# Minibinder variants against molybdenum cofactor guanylyltransferase

The target is molybdenum cofactor guanylyltransferase from Pseudomonadota. Its binding site combines a stretch of loops with parts of several helices.

Target sequence: MITGVILAGGRATRMGGNDKGLITLNGQPLYQHVLSRLKAQVDEVIISANRNQAIYAQSGCQIIGDFDTSFPGPLAGILSGLHASTSEWVVFVPCDVPTFPLDLVHRLWQARGEANAAYATDGERPHPTLLLINKNLIEPLETYLHVGNRKLMLFMEQVGAKAVSFNDQPEAFRNLNSPEDLSYWEDQRGAF

Starting binder, 86 residues: MTEEERAELLEEILQYKNRINTGKAVYAHYLRKLKEAIALAKSGKVSGKELKEIIEKAEMYIFLMKYIKDLIGEFKIEIIKTKAKL

Predicted complex (target, then binder):
Amino acid sequence: MITGVILAGGRATRMGGNDKGLITLNGQPLYQHVLSRLKAQVDEVIISANRNQAIYAQSGCQIIGDFDTSFPGPLAGILSGLHASTSEWVVFVPCDVPTFPLDLVHRLWQARGEANAAYATDGERPHPTLLLINKNLIEPLETYLHVGNRKLMLFMEQVGAKAVSFNDQPEAFRNLNSPEDLSYWEDQRGAF
Amino acid sequence: MTEEERAELLEEILQYKNRINTGKAVYAHYLRKLKEAIALAKSGKVSGKELKEIIEKAEMYIFLMKYIKDLIGEFKIEIIKTKAKL
């Protein structure tokens, strides 16, 4: 039993930037591409979003928001997802990597060994928001955030997380951050 | 009020409701951990430094539970205030 969580992020303010998860790619919101790909790999999916929750709820998934908005960055969404999951093992994916590996969860699971967390690398750099993590890390994460830390890779290092290489699929980790990225992905339609 | 203004107020209410649900899950987690810590401390199976560490964890769980409960109360009030604008 593995629960998947999509990190759709966003500040809970009306003045925040564009909601990346709602950008349209090939006629569908970006988060729906991620949802379809994640559903194939996990037993249930939760969406972590701090705004536009009514829109995300149209997916039929449980929607969660960060409880304590004083915590910055993706670790707040990871903590909320760990608490919300009924599964001991949880996989997190960002909403802006719509072609993340179809074997992501399988490879993270197989390579984790005795570690309580495993994250993807593309062979060049880490992608720690593509993360398999055990709920037994809730307390270390809570402490890490309450003392003022927020660096995701530093947390992964502190808990002995396993780096798992996907250097056979480097293009799978290309995120969508700009109009140029959108044009690129529309040219690579076979990946969807 | 415009339809956009109404939709924004409804979205705010939904956000507080979902934050409350997250808070309830966090509270339940630390309540379970607190019960486990108390049972272990009362078991007579631990002493010295190990017992001190268990007690410190229990005190941290109590602090976190109070913090969470207070924020949930605040969110409930914010829902009431926001609904009053509708």
């Amino acid at each position: 039993m593995i629960t998947g969580v999509i990190l759709a992020g966003g500040r809970a303010t009306r003045m925040g930037g564009n909601d990346k998860g709602l950008i349209t790619l090939n006629g569908q919101p970006l988060y729906q591409h991620v949802l379809s790909r994640l559903k194939a790999q996990v037993d249930e999916v939760i969406i972590s979003a701090n705004r536009n929750q009514a829109i995300y709820a149209q997916s039929g998934c449980q929607i969660i928001g960060d409880f304590d908005t004083s915590f910055p960055g993706p670790l707040a969404g990871i903590l909320s997802g760990l608490h919300a999951s009924t599964s001991e093992w949880v996989v997190f994916v960002p909403c802006d990597v719509p072609t993340f590996p179809l074997d992501l969860v399988h490879r993270l699971w197989q390579a984790r060994g005795e570690a309580n967390a495993a994250y993807a690398t593309d062979g060049e750099r880490p992608h720690p928001t593509l993360l398999l993590i055990n709920k037994n890390l809730i307390e270390p994460l809570e402490t890490y955030l309450h003392v003022g830390n927020r660096k995701l890779m530093l947390f992964m290092e502190q808990v002995g997380a396993k780096a798992v290489s996907f250097n056979d699929q480097p293009e799978a980790f290309r995120n969508l951050n700009s109009p140029e990225d959108l044009s690129y992905w529309e040219d690579q339609r076979g990946a969807f | 009020m415009t339809e956009e203004e109404r939709a924004e107020l409804l979205e705010e209410i939904l956000q507080y409701k979902n934050r409350i649900n997250t808070g309830k899950a966090v509270y339940a987690h630390y309540l379970r951990k607190l019960k486990e810590a108390i049972a272990l401390a009362k078991s007579g199976k631990v002493s010295g430094k190990e017992l001190k560490e268990i007690i410190e964890k229990a005190e941290m769980y109590i602090f976190l539970m109070k913090y969470i409960k207070d924020l949930i109360g605040e969110f409930k009030i914010e829902i009431i205030k926001t609904k009053a604008k509708l």

The site includes target residues Asn50 to Ala54, the loop from Ile63 to Phe71, and helical positions such as Ser80, His83, Glu139, Glu142 and His146. The binder faces it with two helices. All structures here are modelled, and each outcome reflects how a prediction scores the variant's interface, with nothing measured. Every trial alters the running best, initially the starting binder, and is compared with it.

## 1. E8L

Binder Glu8, early in helix 1, has no consistent contact with the target. Replacing it with leucine is predicted to be harmless but brings no gain, so glutamate stays. Leu8 finds no partner either, which probably explains the indifference. Elsewhere, binder Tyr67 stops resting against target Asp68.

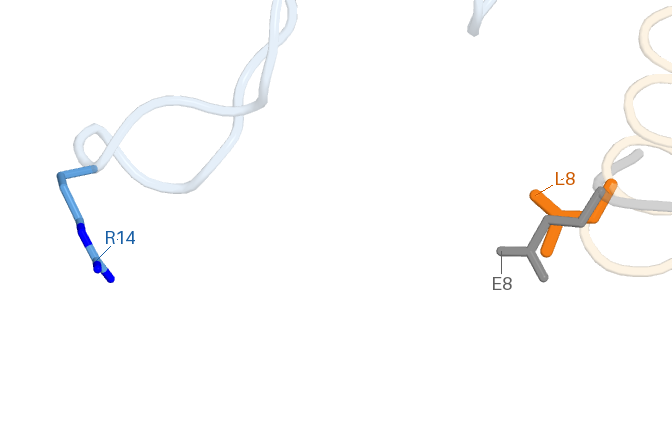
E8L is shown with target Arg14, with the old side chain in gray, the new one in orange and the target residue in blue. These views use one predicted model apiece and draw its polar contacts as dashes; the text follows the consensus of the predictions, so the two can differ.

## 2. K33R

Lys33, in binder helix 1, forms a salt bridge with target Glu139. The arginine variant ranks higher and becomes the running best. Arg33 keeps the salt bridge and also lies against Glu139, as binder Tyr30 now does too. The broad guanidinium group may cover the glutamate better while supplying the same positive charge.

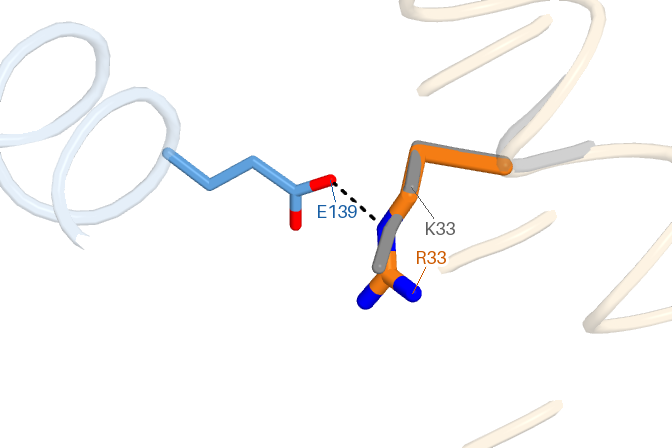
K33R is shown with target Glu139.

## 3. R33Q

Binder Arg33, which touches target Glu139 and pairs with its charge, becomes glutamine. This is predicted to diminish binding, and arginine is retained. Gln33 hardly reaches Glu139. Being shorter and neutral, it cannot form the salt bridge available to both lysine and arginine, a likely cause of the drop.

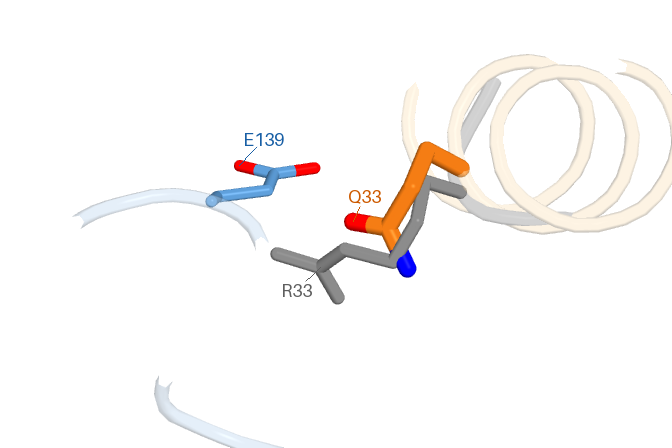
R33Q is drawn beside target Glu139.

## 4. L14N

Leu14, in binder helix 1, sits against target Gln53 and Ala54. With asparagine there, the design is far inferior by the score and is set aside. Asn14 only grazes the two residues. Its small polar amide is probably a poor substitute for leucine against the alanine methyl group and the carbon portion of the glutamine.

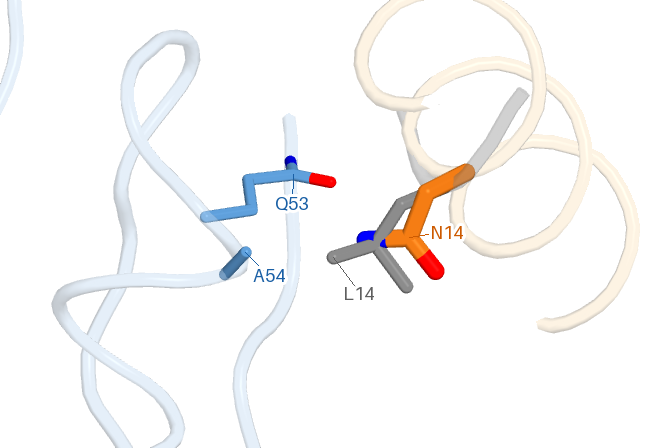
L14N is shown with target Gln53 and Ala54.

## 5. N18S

One turn further along helix 1, binder Asn18 touches target Gln53 and hydrogen-bonds to it. Serine is computed to be strongly unfavorable, so asparagine remains. Ser18 appears too short to hold Gln53 and makes only marginal contact. Binder Glu11 also loses its packing with Gln53 and its bond to the target Ala54 backbone. New contacts from binder Arg19 to target Thr69 and binder Leu64 to target Glu142 evidently do not compensate.

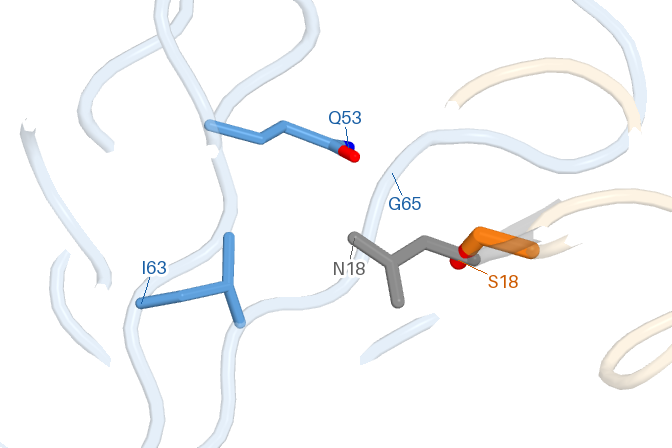
N18S appears with target Gln53, Ile63 and Gly65.

## 6. R19V

Binder Arg19 reaches from helix 1 to hydrogen-bond with the backbone of target Asp66 and Phe67. The valine variant ranks far lower and is dropped. The prediction cannot place this binder reliably, so there are no new contacts to interpret. Valine's short side chain has no hydrogen-bond donors, which suggests that an anchor to the loop is lost.

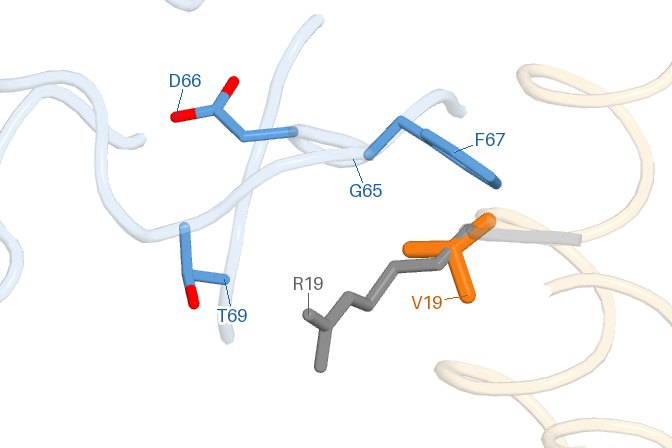
R19V is drawn with target Gly65, Asp66, Phe67 and Thr69.

## 7. V26L

Val26, in binder helix 1, rests on target His83. Leucine leaves the ranking about level and is not adopted. Leu26 reaches target Phe67 as well as His83, and binder Leu64, Tyr67 and Leu71 gain contacts with target Glu142, Phe67 and Asp68, respectively. However, binder Thr22 loses a hydrogen bond to the target Gly65 backbone. The larger side chain may rearrange the fit without improving it.

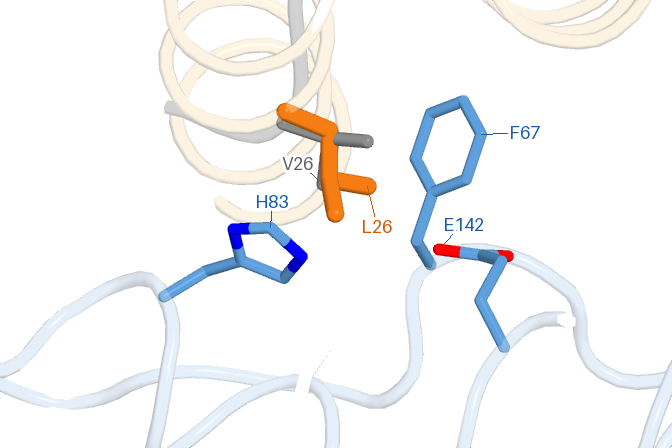
V26L is shown with target Phe67, His83 and Glu142.

## 8. I68L

Binder Ile68, in helix 2, lies against target Phe67. Its isomer leucine is computed to be neutral, leaving the running best unchanged. Leu68 still meets the ring, so that contact does not seem to require isoleucine's particular shape. The backbone of binder Gln15 gains a hydrogen bond to target Gln53, while binder Arg19 loses its bond to the target Asp66 backbone.

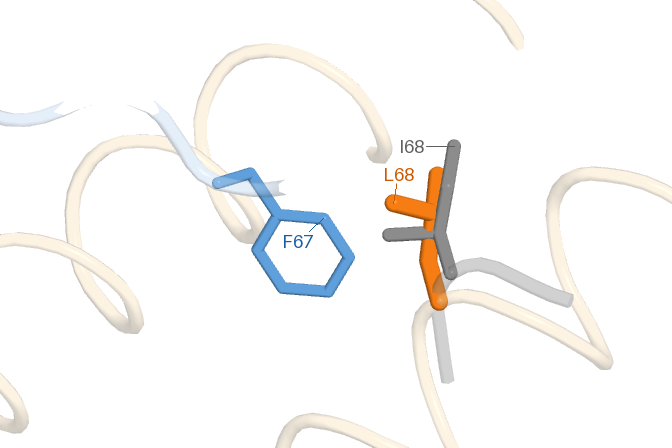
I68L appears beside target Phe67.

## 9. T22V

Thr22, in binder helix 1, hydrogen-bonds to the backbone of target Gly65 and touches target Phe67 and Ser80. Valine is predicted to boost binding and is carried forward. With a methyl replacing the hydroxyl, Val22 gives up the hydrogen bond, keeps the other contacts and adds target Ile64. Beside an isoleucine and a phenylalanine, nonpolar surface is probably worth more than the polar bond.

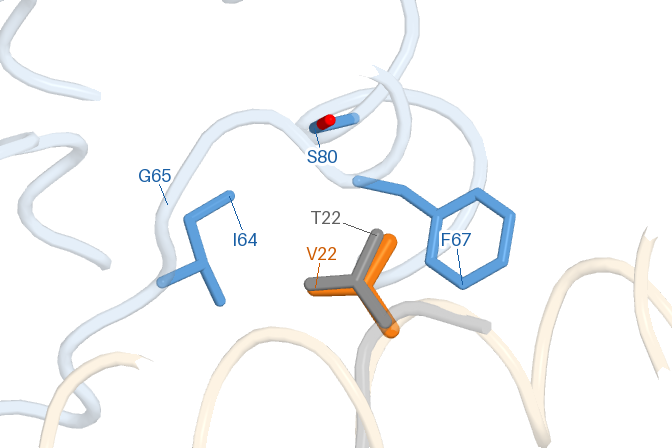
T22V is drawn with target Ile64, Gly65, Phe67 and Ser80.

## 10. L14E

Glutamate replaces binder Leu14, the helix 1 residue lying against target Gln53 and Ala54. The change is predicted to be very harmful and is discarded. No dependable bound arrangement emerges. A plausible reason is that a carboxylate is costly to remove from water, and neither target residue offers a positive charge in return.

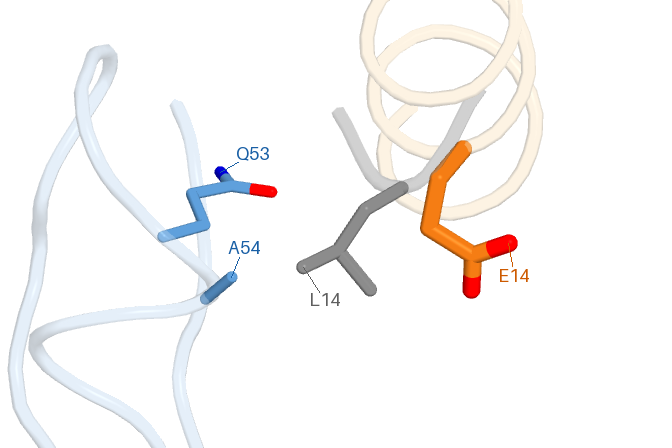
L14E appears with target Gln53 and Ala54.

## 11. E11D

Binder Glu11, in helix 1, hydrogen-bonds to the backbone of target Asn52, Gln53 and Ala54 and nestles against Asn52 and Gln53. Aspartate is inferior by the score, so glutamate stays. Asp11 preserves the backbone bonds and the Asn52 contact but loses the packing against Gln53, and binder Gln15 loses its bond to the target Asn50 backbone. Since the charge is unchanged, glutamate's extra methylene probably provides better spacing.

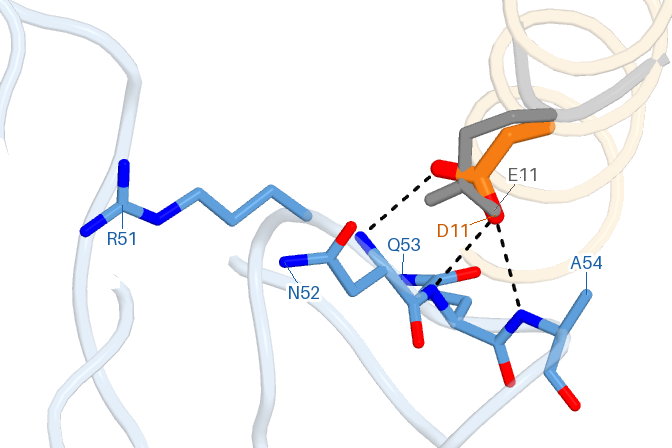
E11D is shown with target Arg51, Asn52, Gln53 and Ala54.

## 12. Y67N

Tyr67, in binder helix 2, touches target Asp68 and forms a hydrogen bond with it. Asparagine is predicted to be harmless, though without an advantage it is not kept. Asn67 has no persistent target contact. The tyrosine's interactions therefore seem to contribute little, perhaps because water can satisfy the aspartate about equally well.

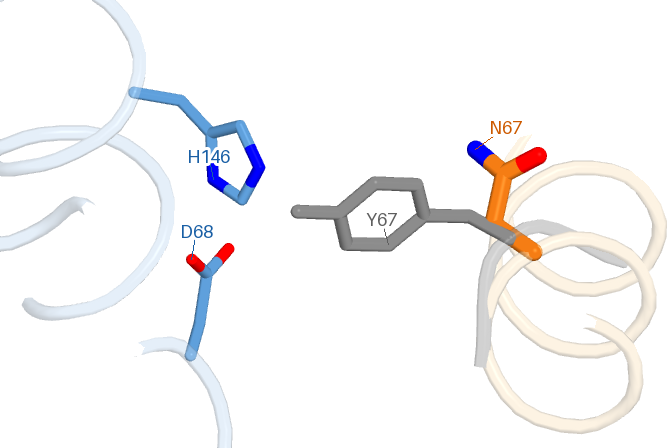
Y67N is drawn with target Asp68 and His146.

## 13. F75L

Binder Phe75, further along helix 2, meets target Phe67. The leucine variant is superior by the score and takes over as the running best. Leu75 only brushes Phe67, while binder Arg19 gains contact with target Thr69. The contacts at position 75 do not themselves explain the gain, although removing the bulky ring might let the target loop settle against helix 1.

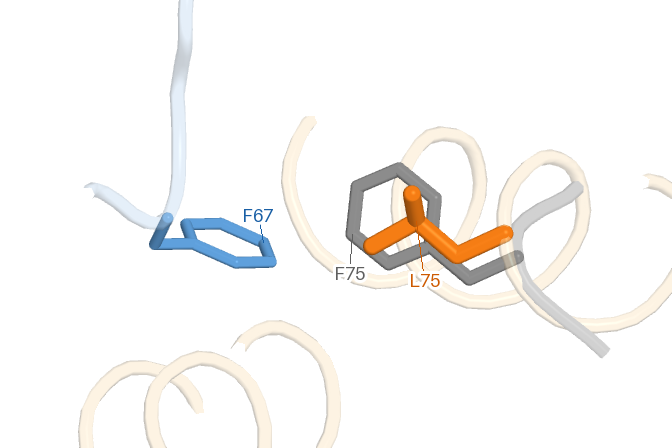
F75L is shown beside target Phe67.

## 14. L71K

Leu71, in binder helix 2, lies across target Phe67 and Asp68. Lysine is computed to be unfavorable, and leucine is retained. Lys71 still touches Phe67 but loses Asp68, forming no salt bridge despite the opposite charges. Binder Tyr67 also loses its packing against Asp68. A flexible, charged side chain probably covers this patch less well than a compact nonpolar one.

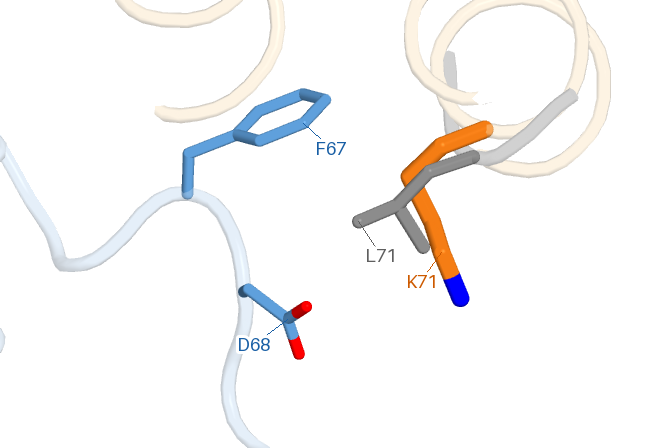
L71K appears with target Phe67 and Asp68.

## 15. L14Q

Binder Leu14, which covers target Gln53 and Ala54 from helix 1, becomes glutamine. This is predicted to diminish binding greatly, so the running best stands. Gln14 makes no lasting contact. Binder Glu11 also loses its packing with target Asn52 and Gln53 and its bond to the Ala54 backbone. Together with the asparagine and glutamate results, this points to a need for nonpolar surface at position 14.

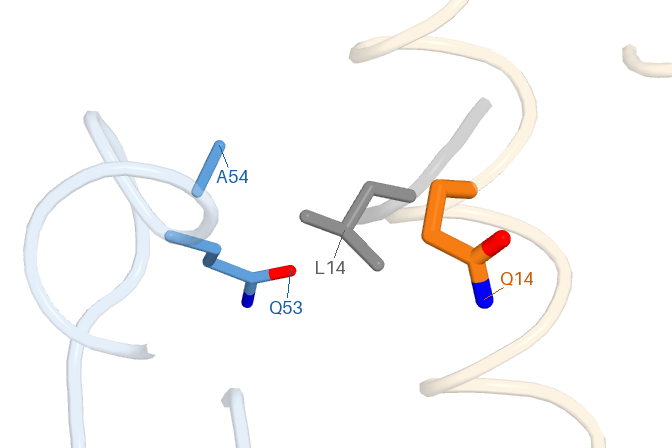
L14Q is drawn with target Gln53 and Ala54.

## 16. I68A

Alanine replaces binder Ile68, in helix 2, where it contacts target Phe67. The change is predicted to be helpful and is kept. Ala68 still touches the ring, binder Val26 and Tyr67 now reach it too, and binder Tyr30 gains contact with target His83. Since the equally large leucine is neutral here, reduced bulk may be what lets the surrounding side chains close in.

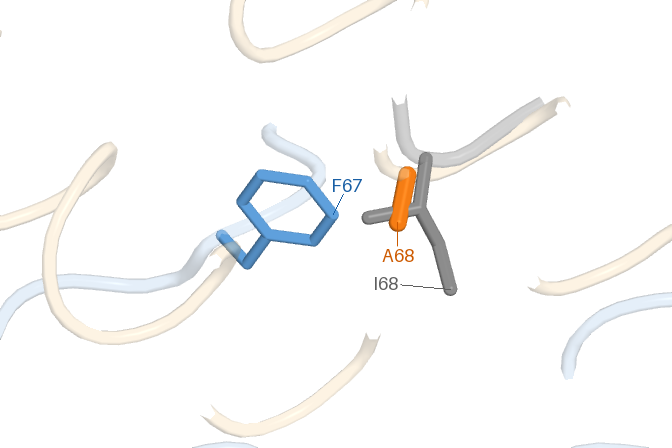
I68A is shown with target Phe67.

## The best design

The overall best is T22V/K33R/I68A/F75L. It ranks far higher than the starting binder, and its interface is predicted with confidence.

Final sequence: MTEEERAELLEEILQYKNRINVGKAVYAHYLRRLKEAIALAKSGKVSGKELKEIIEKAEMYIFLMKYAKDLIGELKIEIIKTKAKL

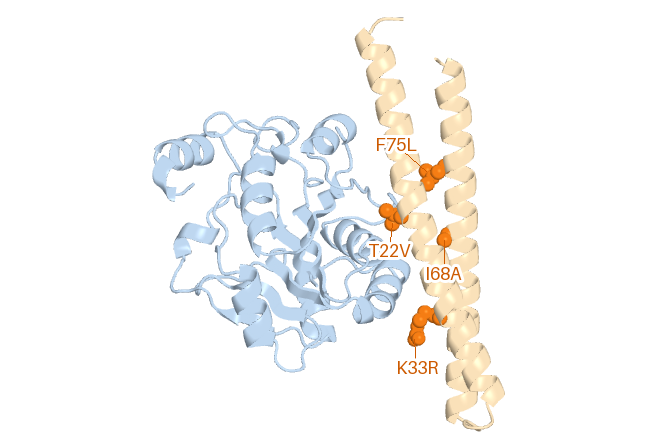
The whole final complex is shown with the target in pale blue, the binder in pale orange and the side chains that differ from the start as orange spheres.

## What the target wants from a binder

At target Asn52 to Ala54, the predictions favor a nonpolar side chain flanked by polar ones with enough reach. Binder Leu14 supplies the packing, Glu11 bonds to the target backbone, and Asn18 bonds to target Gln53. Each polar replacement tried at position 14 is strongly disfavored, as is serine at 18, while shortening Glu11 carries a smaller penalty.

Around target Phe67, they favor binder Arg19 bonding to the loop backbone, along with nonpolar side chains of modest size: valine at 22, alanine at 68, and leucine at 71 and 75. Valine at 19 and lysine at 71 are changes to avoid. Greater bulk is no sure benefit, since smaller residues rank higher at 68 and 75, and the added contacts of Leu26 bring no predicted gain.

At target Glu139, they favor a long, positively charged side chain at binder position 33, with arginine ranking above both lysine and glutamine. Binder positions 8 and 67 tolerate the changes tried, so the predictions suggest more freedom there than at positions 14, 18 and 19, which appear to carry much of the interface.